Engineer: The target is a RelE/ParE family toxin of a type II toxin-antitoxin system from Spirochaetales, possibly a single domain of it: MKILWSKDASDDLIEIISFIAERSGKKMARGIYFRIKEKVESVREFPATGRVVPELTSIGITEIHELIEPPWRIFYRIYQNEVRILAVIDGRRNIEEILYRKVIDGKLT

The starting binder is a nanobody, numbered sequentially along its chain: EVQLVESGGGLVRAGGSLRLSCAASLRLSEIPLLEMGWFRQDPGKEREFVAAIHWRLGFPSYPDSVKGRFTISKDNARNAVYLQMNNLKPEDTAVYYCAVWHGGDPYRGDAAYWGQGTQVTVSS

Here is the predicted structure of the unmutated complex.
């Protein structure tokens, strides 16, 4: 399985890591960066391991899976030859509002 | 397309140093989740990850085999990365390839673009 990061998910990760670097220092930010990358890599062999996103199933979307590296939620979609990382969101934020905006904007494909 | 040009390879005695350079032909900041770095390969073997740096975040990564001896750095203005190789050992002898990738695992060789390679030979 190939793992691809969308532009939006890439921007999410950079924003998260840059914020941590500013507030908690580069050593902490680097550690978290690699923790998230390693969590994502773990689905390469078993992509269906992540649960279907409950906030999205309520509106009929069942194709989006998630992984959790606390406090972050990592959203992805499974295609025939690839896993596409779609978003990385701090789980302490309003996840429903954020995800619904991404659906409206066509960013979860 | 990204074109990658390596330089700085050569012959050096064990314990010596070399500095490899790799320049990219276009602005790297326009490629999402860009990482740039180095792999090496002996003939007939798979490429081995040597070093990577995340372009926007500036985070380097190294395998244990080179950690503490090799240092990767970047130059945004020149769209280039550098690999400072110190305390070289005969087992570091290989063709060193510059690479660019996005979102993949550098340890699996998921590069999107590769350079032509530069030979590093470390004599005992």
């Amino acid at each position: 399985m190939k793992i691809l990061w969308s532009k939006d998910a890439s921007d999410d990760l950079i924003e998260i890591i840059s914020f941590i670097a500013e507030r908690s220092g580069k050593k902490m930010a680097r550690g978290i960066y690699f923790r998230i990358k390693e969590k994502v890599e773990s689905v390469r062999e078993f992509p269906a391991t992540g649960r279907v996103v409950p906030e999205l199933t309520s509106i009929g979307i069942t194709e989006i899976h998630e992984l959790i590296e606390p406090p972050w939620r990592i959203f992805y979609r499974i295609y025939q030859n690839e896993v596409r990382i779609l978003a990385v969101i701090d789980g302490r934020r309003n996840i429903e509002e954020i995800l619904y905006r991404k659906v409206i904007d066509g960013k979860l494909t | 397309e990204v074109q990658l040009v390596e330089s700085g390879g050569g012959l050096v005695r064990a314990g010596g140093s070399l500095r490899l350079s790799c320049a990219a032909s276009l602005r790297l900041s326009e490629i999402p989740l860009l990482e740039m770095g180095w792999f090496r390969q002996d003939p007939g073997k798979e490429r081995e990850f040597v070093a990577a740096i995340h372009w926007r975040l500036g985070f380097p990564s190294y395998p244990d085999s080179v950690k503490g001896r090799f240092t990767i750095s970047k130059d945004n203005a020149r769209n280039a990365v550098y690999l400072q190789m110190n305390n070289l050992k005969p087992e570091d002898t290989a063709v060193y390839y510059c690479a660019v990738w996005h979102g993949g695992d550098p340890y699996r060789g998921d590069a999107a673009y590769w350079g032509q390679g530069t030979q590093v030979t470390v004599s005992s």

Where does it sit?

Analyst: Its three CDR loops cover the target's N-terminal strand, around Trp5, and the helical surface running from Lys7 to Arg44. All structures and binding outcomes here are computed predictions, with no experimental measurement behind them.

Engineer: The starting design is the reference. The first round is Phe59→Asp in CDR2, where the ring lies against the target's Ile17, Ala29, Arg30 and Tyr33. What happens?

Analyst: Predicted binding is weaker, and the variant has no reliable placement. Aspartate probably cannot replace a broad nonpolar surface, even with an arginine nearby.

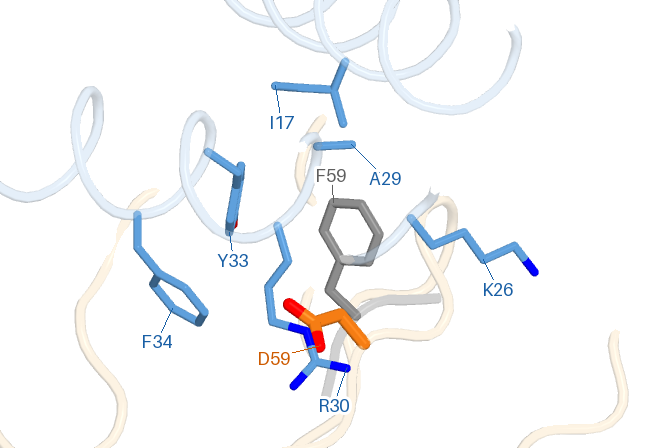
Phe59→Asp near the target's Ile17, Ala29, Arg30 and Tyr33, with the old side chain gray, the new one orange and target residues blue. Only one of the repeated predictions is pictured each time, with dashes for its possible hydrogen bonds; the text counts only contacts that most of the models share.

Engineer: What about Gly104→Ser in CDR3? The glycine only grazes the target's Ile3 and Lys37.

Analyst: Predicted binding is about the same. Serine hydrogen-bonds to the backbone of the target's Ile3, but that brings no evident gain, so glycine stays.

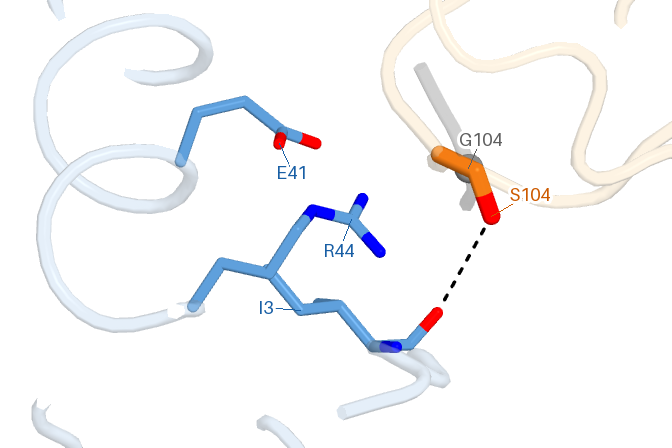
Gly104→Ser with the target's Ile3, Glu41 and Arg44.

Engineer: Glu35 in CDR1 forms a salt bridge with the target's Lys37. How does Glu35→Lys fare?

Analyst: It gives weaker predicted binding, with no dependable pose. The likely cause is that an attractive pair becomes two positive charges side by side.

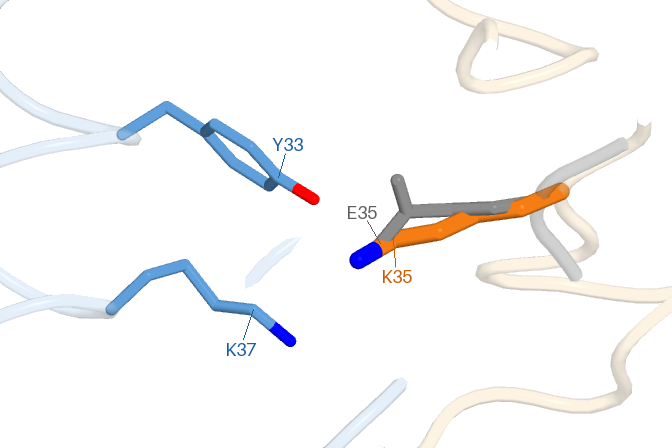
Glu35→Lys with the target's Tyr33 and Lys37.

Engineer: Next come Arg56→Lys in CDR2 and Gly104→Arg together. Arg56 pairs with the target's Asp11 and rests on Ile14, while Gly104 skims the target's Ile3 and Lys37.

Analyst: Predicted binding is weaker, and the complex is too uncertain to read contacts from. Lysine keeps the charge but lacks arginine's flat hydrogen-bonding head, and an arginine at 104 might crowd the target's strand. Either substitution could be responsible.

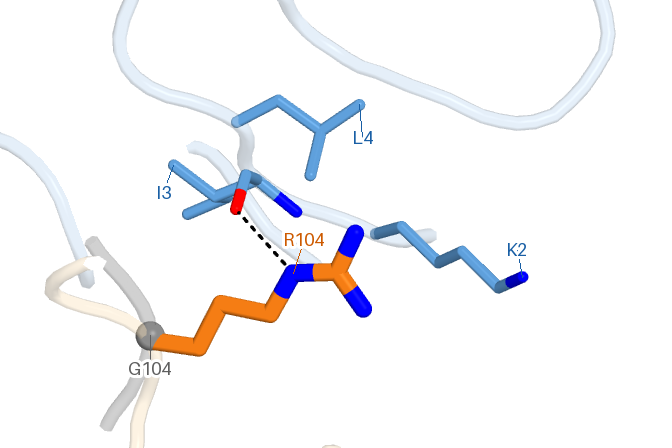
Gly104→Arg with the target's Lys2, Ile3 and Leu4.

Engineer: And Phe59→Glu, replacing the ring that covers the target's Ile17, Ala29, Arg30 and Tyr33?

Analyst: Weaker binding is predicted, without a trustworthy pose. Glutamate reaches farther than aspartate, but presumably still puts a charge where nonpolar contact is needed.

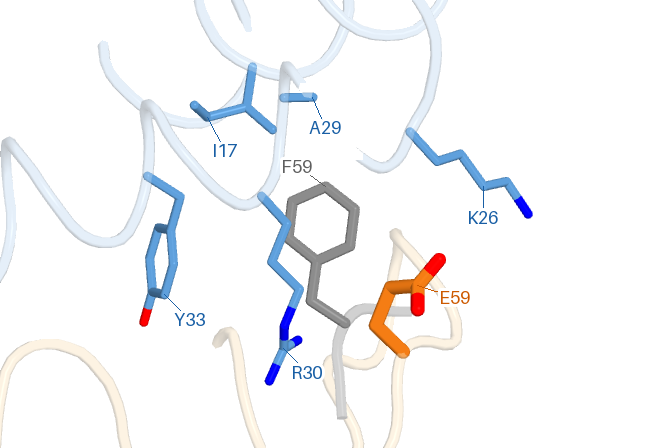
Phe59→Glu with the target's Ile17, Ala29, Arg30 and Tyr33.

Engineer: What does Phe59→Arg do on that same patch?

Analyst: Predicted binding is weaker here too, and no convincing arrangement emerges. Neither sign of charge helps, which points to the lost hydrophobic packing. The target's Arg30 may also repel the new arginine.

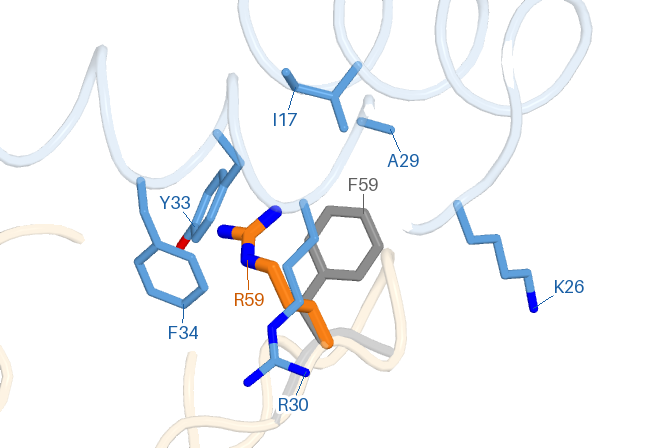
Phe59→Arg laid onto the reference pose, near the target's Ile17, Arg30 and Tyr33.

Engineer: Glu35→Phe swaps the partner of the target's Lys37 for an aromatic ring. What follows?

Analyst: The prediction is weaker binding, with the pose unresolved. Both lysine and neutral phenylalanine fall short here, so losing the salt bridge is a plausible shared cause.

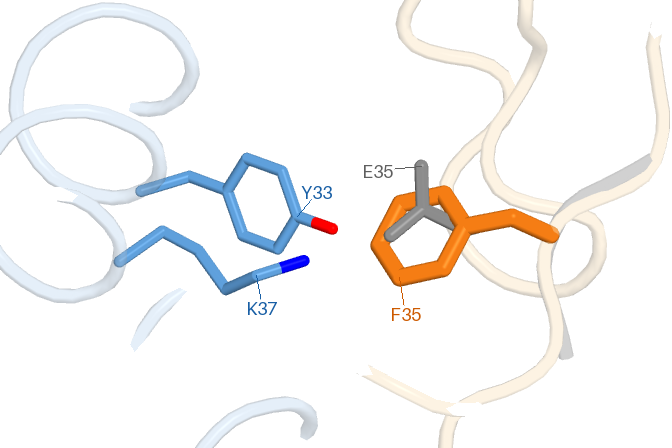
Glu35→Phe laid onto the reference pose, beside the target's Tyr33 and Lys37.

Engineer: How about Phe59→Thr, an uncharged replacement for the ring against the target's Ile17, Ala29, Arg30 and Tyr33?

Analyst: Predicted binding comes out weaker, and the placement is again uncertain. Threonine is probably too small and polar to cover the patch.

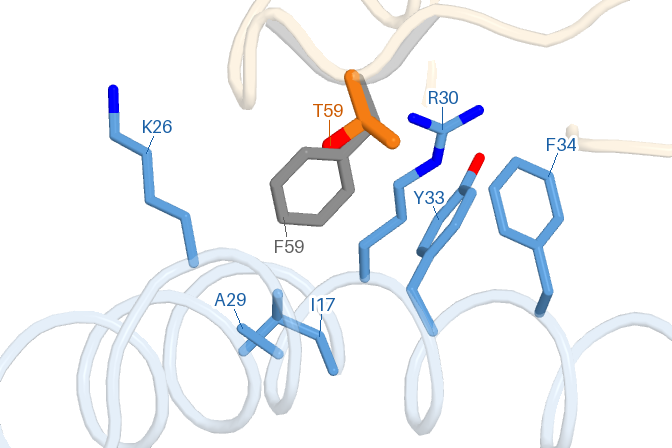
Phe59→Thr laid onto the reference pose, near the target's Ile17, Arg30 and Tyr33.

Engineer: Ser61 in CDR2 touches the target's Phe34. What comes of Ser61→Asn?

Analyst: Predicted binding hardly changes. Asparagine keeps that contact, while the binder's Leu57 loses touch with the target's Ile14. The position seems to accept either small polar residue, and the reference keeps serine.

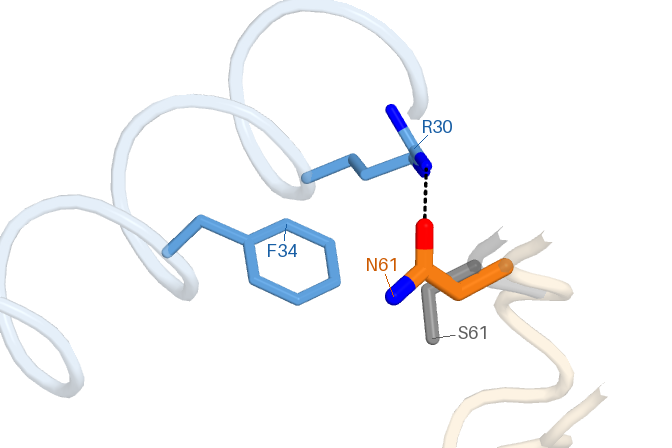
Ser61→Asn with the target's Arg30 and Phe34.

Engineer: Then Gly103→Asp in CDR3, where the glycine brushes the target's Ile3, Trp5 and Lys37?

Analyst: Predicted binding is roughly level with the reference. The pose is unreliable, though, so this is thin evidence that aspartate fits. Glycine stays.

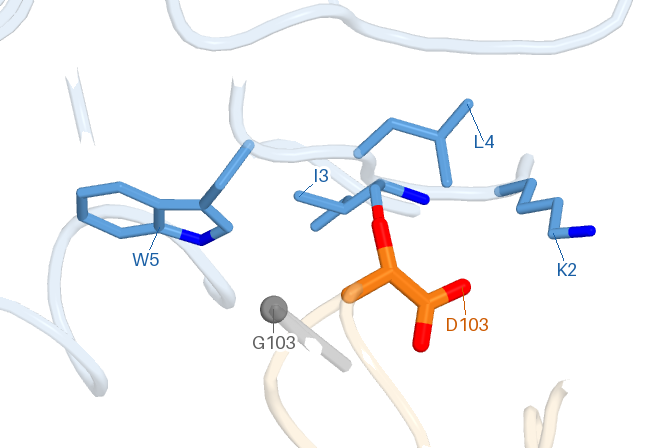
Gly103→Asp with the target's strand from Lys2 to Trp5.

Engineer: Leu33 in CDR1 nestles against the target's Trp5, Ser10 and Leu13. What does Leu33→Met do?

Analyst: Predicted binding is stronger, and this design becomes the reference. Methionine retains those contacts and also reaches the target's Tyr33. Its longer, unbranched chain probably follows the hydrophobic surface more closely.

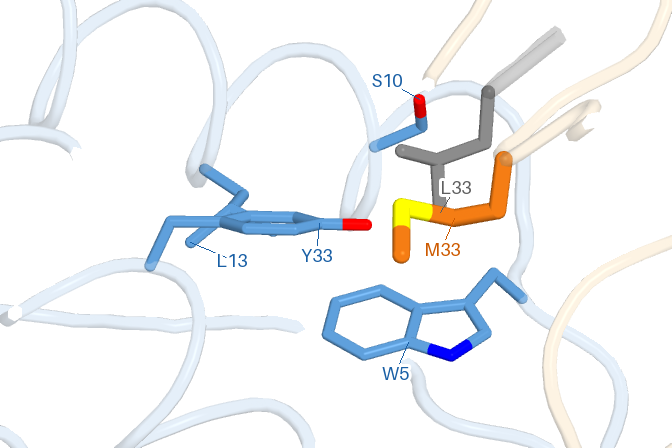
Leu33→Met with the target's Trp5, Ser10, Leu13 and Tyr33.

Engineer: Asp110 in CDR3 makes a salt bridge with the target's Arg44. And with Asp110→His?

Analyst: There is little change in predicted binding. Histidine only glances off the target's Met1 and Arg44, but the binder's Arg108 also stops crowding the positive charge of Arg44. Lost attraction and lost repulsion may cancel. Aspartate is retained.

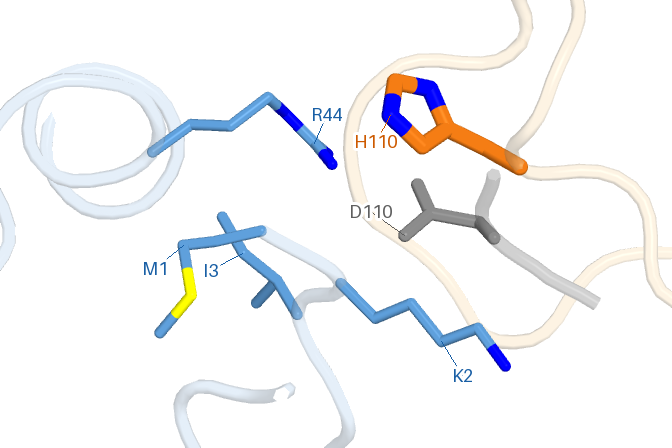
Asp110→His with the target's Met1, Lys2, Ile3 and Arg44.

Engineer: This round combines Pro60→Thr in CDR2 with Asp105→Asn in CDR3. Pro60 makes a backbone hydrogen bond to the target's Arg30, and Asp105 sits near the like charge of the target's Glu41.

Analyst: Together they give stronger predicted binding, and both enter the reference. Thr60 keeps the backbone bond, and Asn105 lightly touches the target's Glu41 and Arg44. Removing a repulsion may help, but neither substitution is tested alone. The contacts are also mixed: the binder's Asp110 now lies near the target's Glu41, and the binder's Arg56 loses its salt bridge to the target's Asp11.

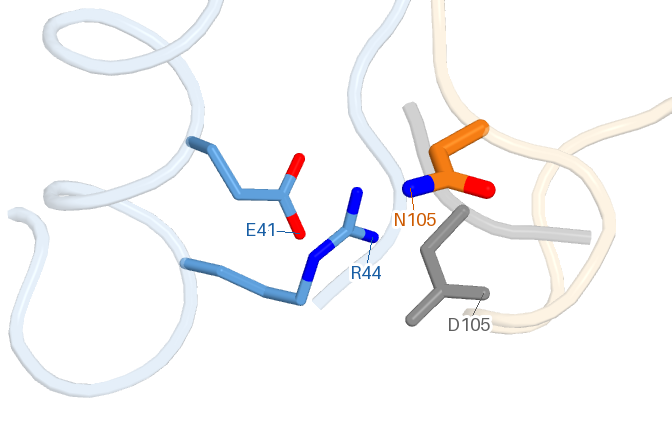
Asp105→Asn with the target's Glu41 and Arg44.

Engineer: Gly58 in CDR2 has only a faint contact with the target's Lys26. What about Gly58→Ile?

Analyst: Predicted binding is weaker. Isoleucine finds no lasting partner on the target, so contacts explain little. Perhaps the loop needs a backbone shape that glycine adopts more easily.

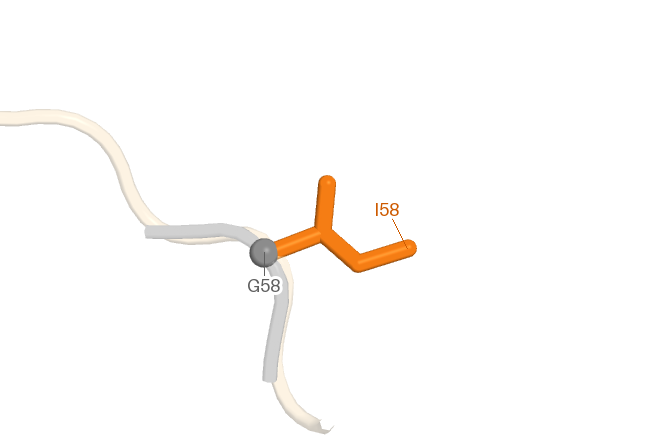
Gly58→Ile, with no target residue close enough to be drawn.

Engineer: His102 in CDR3 has no consistent contact with the target. How does His102→Asn turn out?

Analyst: Stronger binding is predicted, and the reference now includes Asn102. It lies against the target's Trp5 and hydrogen-bonds to that residue's backbone. The binder's Pro32 adds contact with the target's Ser6 and a backbone hydrogen bond to Ser10, Met33 settles against the target's Tyr33, and the binder's Asp110 is no longer near the target's Glu41. The compact amide may anchor the strand edge and help seat CDR1.

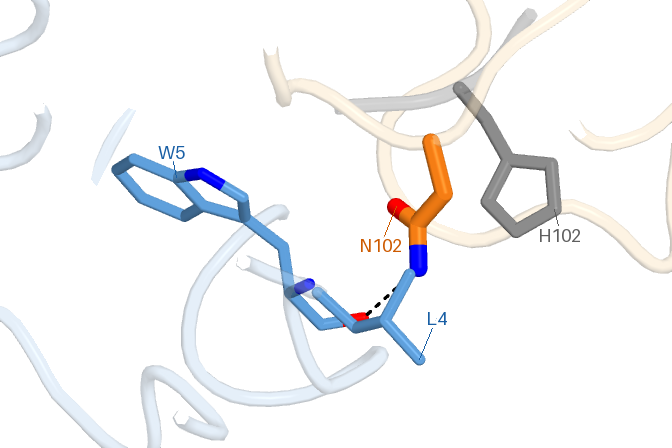
His102→Asn with the target's Leu4 and Trp5.

Engineer: In this reference, Phe59 still covers the target's Ile17, Ala29, Arg30 and Tyr33. What does Phe59→Ile give?

Analyst: Predicted binding is essentially unchanged. Isoleucine keeps the target's Arg30 and Tyr33, trading Ile17 and Ala29 for Phe34. A sizeable hydrophobic side chain apparently serves without a ring, at least in this background. Phenylalanine stays.

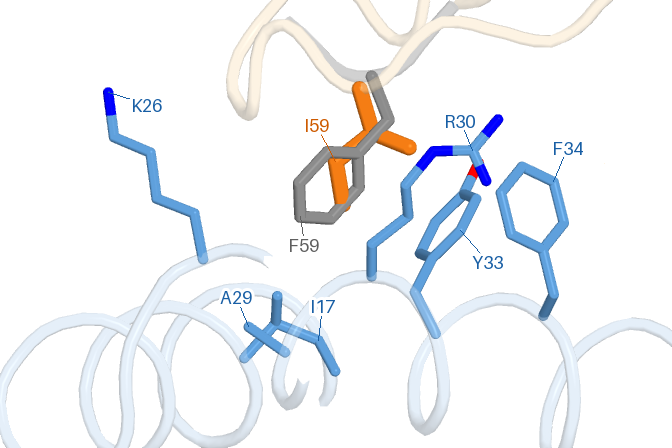
Phe59→Ile with the target's Ile17, Ala29, Arg30, Tyr33 and Phe34.

Engineer: And Phe59→His, putting a different ring on that surface?

Analyst: That makes predicted binding weaker. Histidine touches the same target residues as isoleucine, and the binder's Arg108 even gains a salt bridge to the target's Glu45. The difference is probably polarity, since histidine's nitrogens are costly to shield from water.

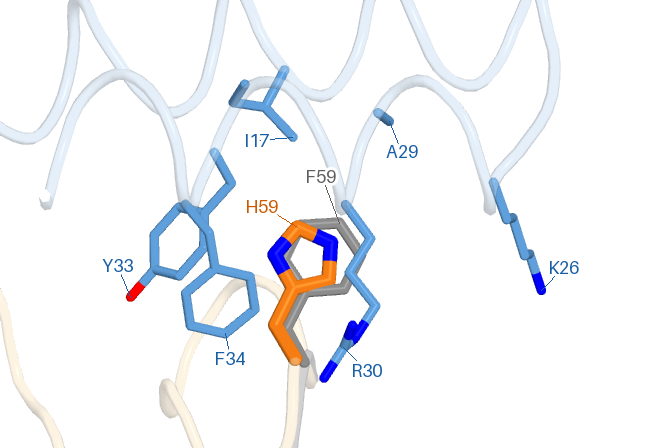
Phe59→His with the target's Ile17, Ala29, Arg30, Tyr33 and Phe34.

Engineer: Now Pro32→Phe in CDR1 with Arg108→Tyr in CDR3. Pro32 contacts the target's Ser6 and Lys7 and bonds through its backbone to Ser10. Arg108 leans on the target's Arg44 despite their like charges.

Analyst: Predicted binding is weaker for the pair. Phe32 preserves proline's contacts, and Tyr108 rests on the target's Arg44 without the repulsion, but the binder's Gly103 loses a backbone hydrogen bond to the target's Lys37. A shift in the loops could explain it, though the cost cannot be assigned to either substitution.

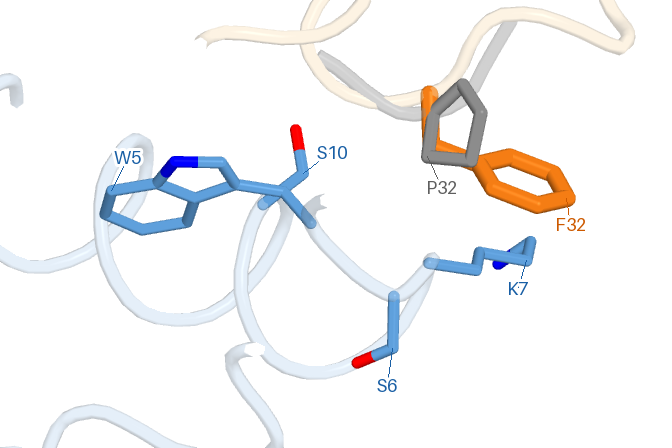
Pro32→Phe with the target's Trp5, Ser6, Lys7 and Ser10.

Engineer: Met33 now touches the target's Trp5, Ser10, Leu13, Tyr33 and Lys37. What happens with Met33→Leu, restoring the starting residue?

Analyst: Predicted binding is far weaker. Leucine keeps the target's Trp5 and Leu13 and makes a backbone hydrogen bond to Ser10, but no longer reaches Tyr33 or Lys37. The binder's Pro32 loses its bond to the target's Ser10, Asn102 loses its packing on the target's Trp5, and the binder's Asp110 again nears the target's Glu41. Methionine seems to support its neighbors' contacts as well as its own.

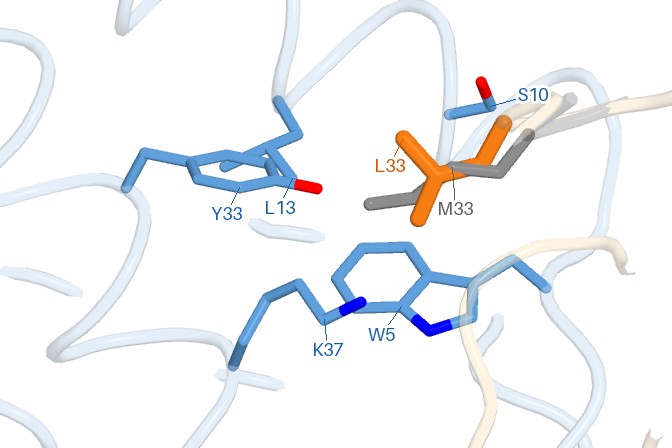
Met33→Leu with the target's Trp5, Ser10, Leu13, Tyr33 and Lys37.

Engineer: Which design is best overall?

Analyst: The one carrying Leu33→Met, Pro60→Thr, His102→Asn and Asp105→Asn. Its predicted binding is far stronger than the starting design's, and its modelled interface is confident. Its sequence is: EVQLVESGGGLVRAGGSLRLSCAASLRLSEIPMLEMGWFRQDPGKEREFVAAIHWRLGFTSYPDSVKGRFTISKDNARNAVYLQMNNLKPEDTAVYYCAVWNGGNPYRGDAAYWGQGTQVTVSS

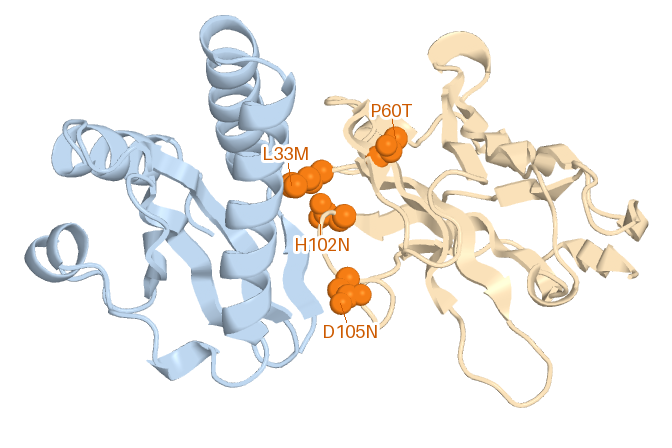
The whole final complex, with the target pale blue, the binder pale orange and the side chains that differ from the start as orange spheres.

Engineer: So what does this target want from a binder?

Analyst: The predictions favor hydrophobic cover of its helices, with polar anchors alongside. Binder position 33 does better with flexible methionine than leucine, spanning from the target's Trp5 to Tyr33 and Lys37. Position 59 needs a substantial nonpolar side chain, phenylalanine or isoleucine, against the target's Arg30 and Tyr33. The binder's His54 and Leu57 pack nearby, though neither is varied.

Among polar contacts, the predictions favor Glu35 opposite the target's Lys37, and Asn102 bonding to the backbone of the target's Trp5. The final model also pairs the binder's Arg56 with the target's Asp11, and the binder's Asp110 with the target's Arg44, although that second bridge appears dispensable. Thr60 and a neutral Asn105 are supported only as a pair.

On these predictions, avoid charged or polar residues at binder position 59, loss of the acid at 35, a bulky replacement for Gly58, and a return to leucine at 33.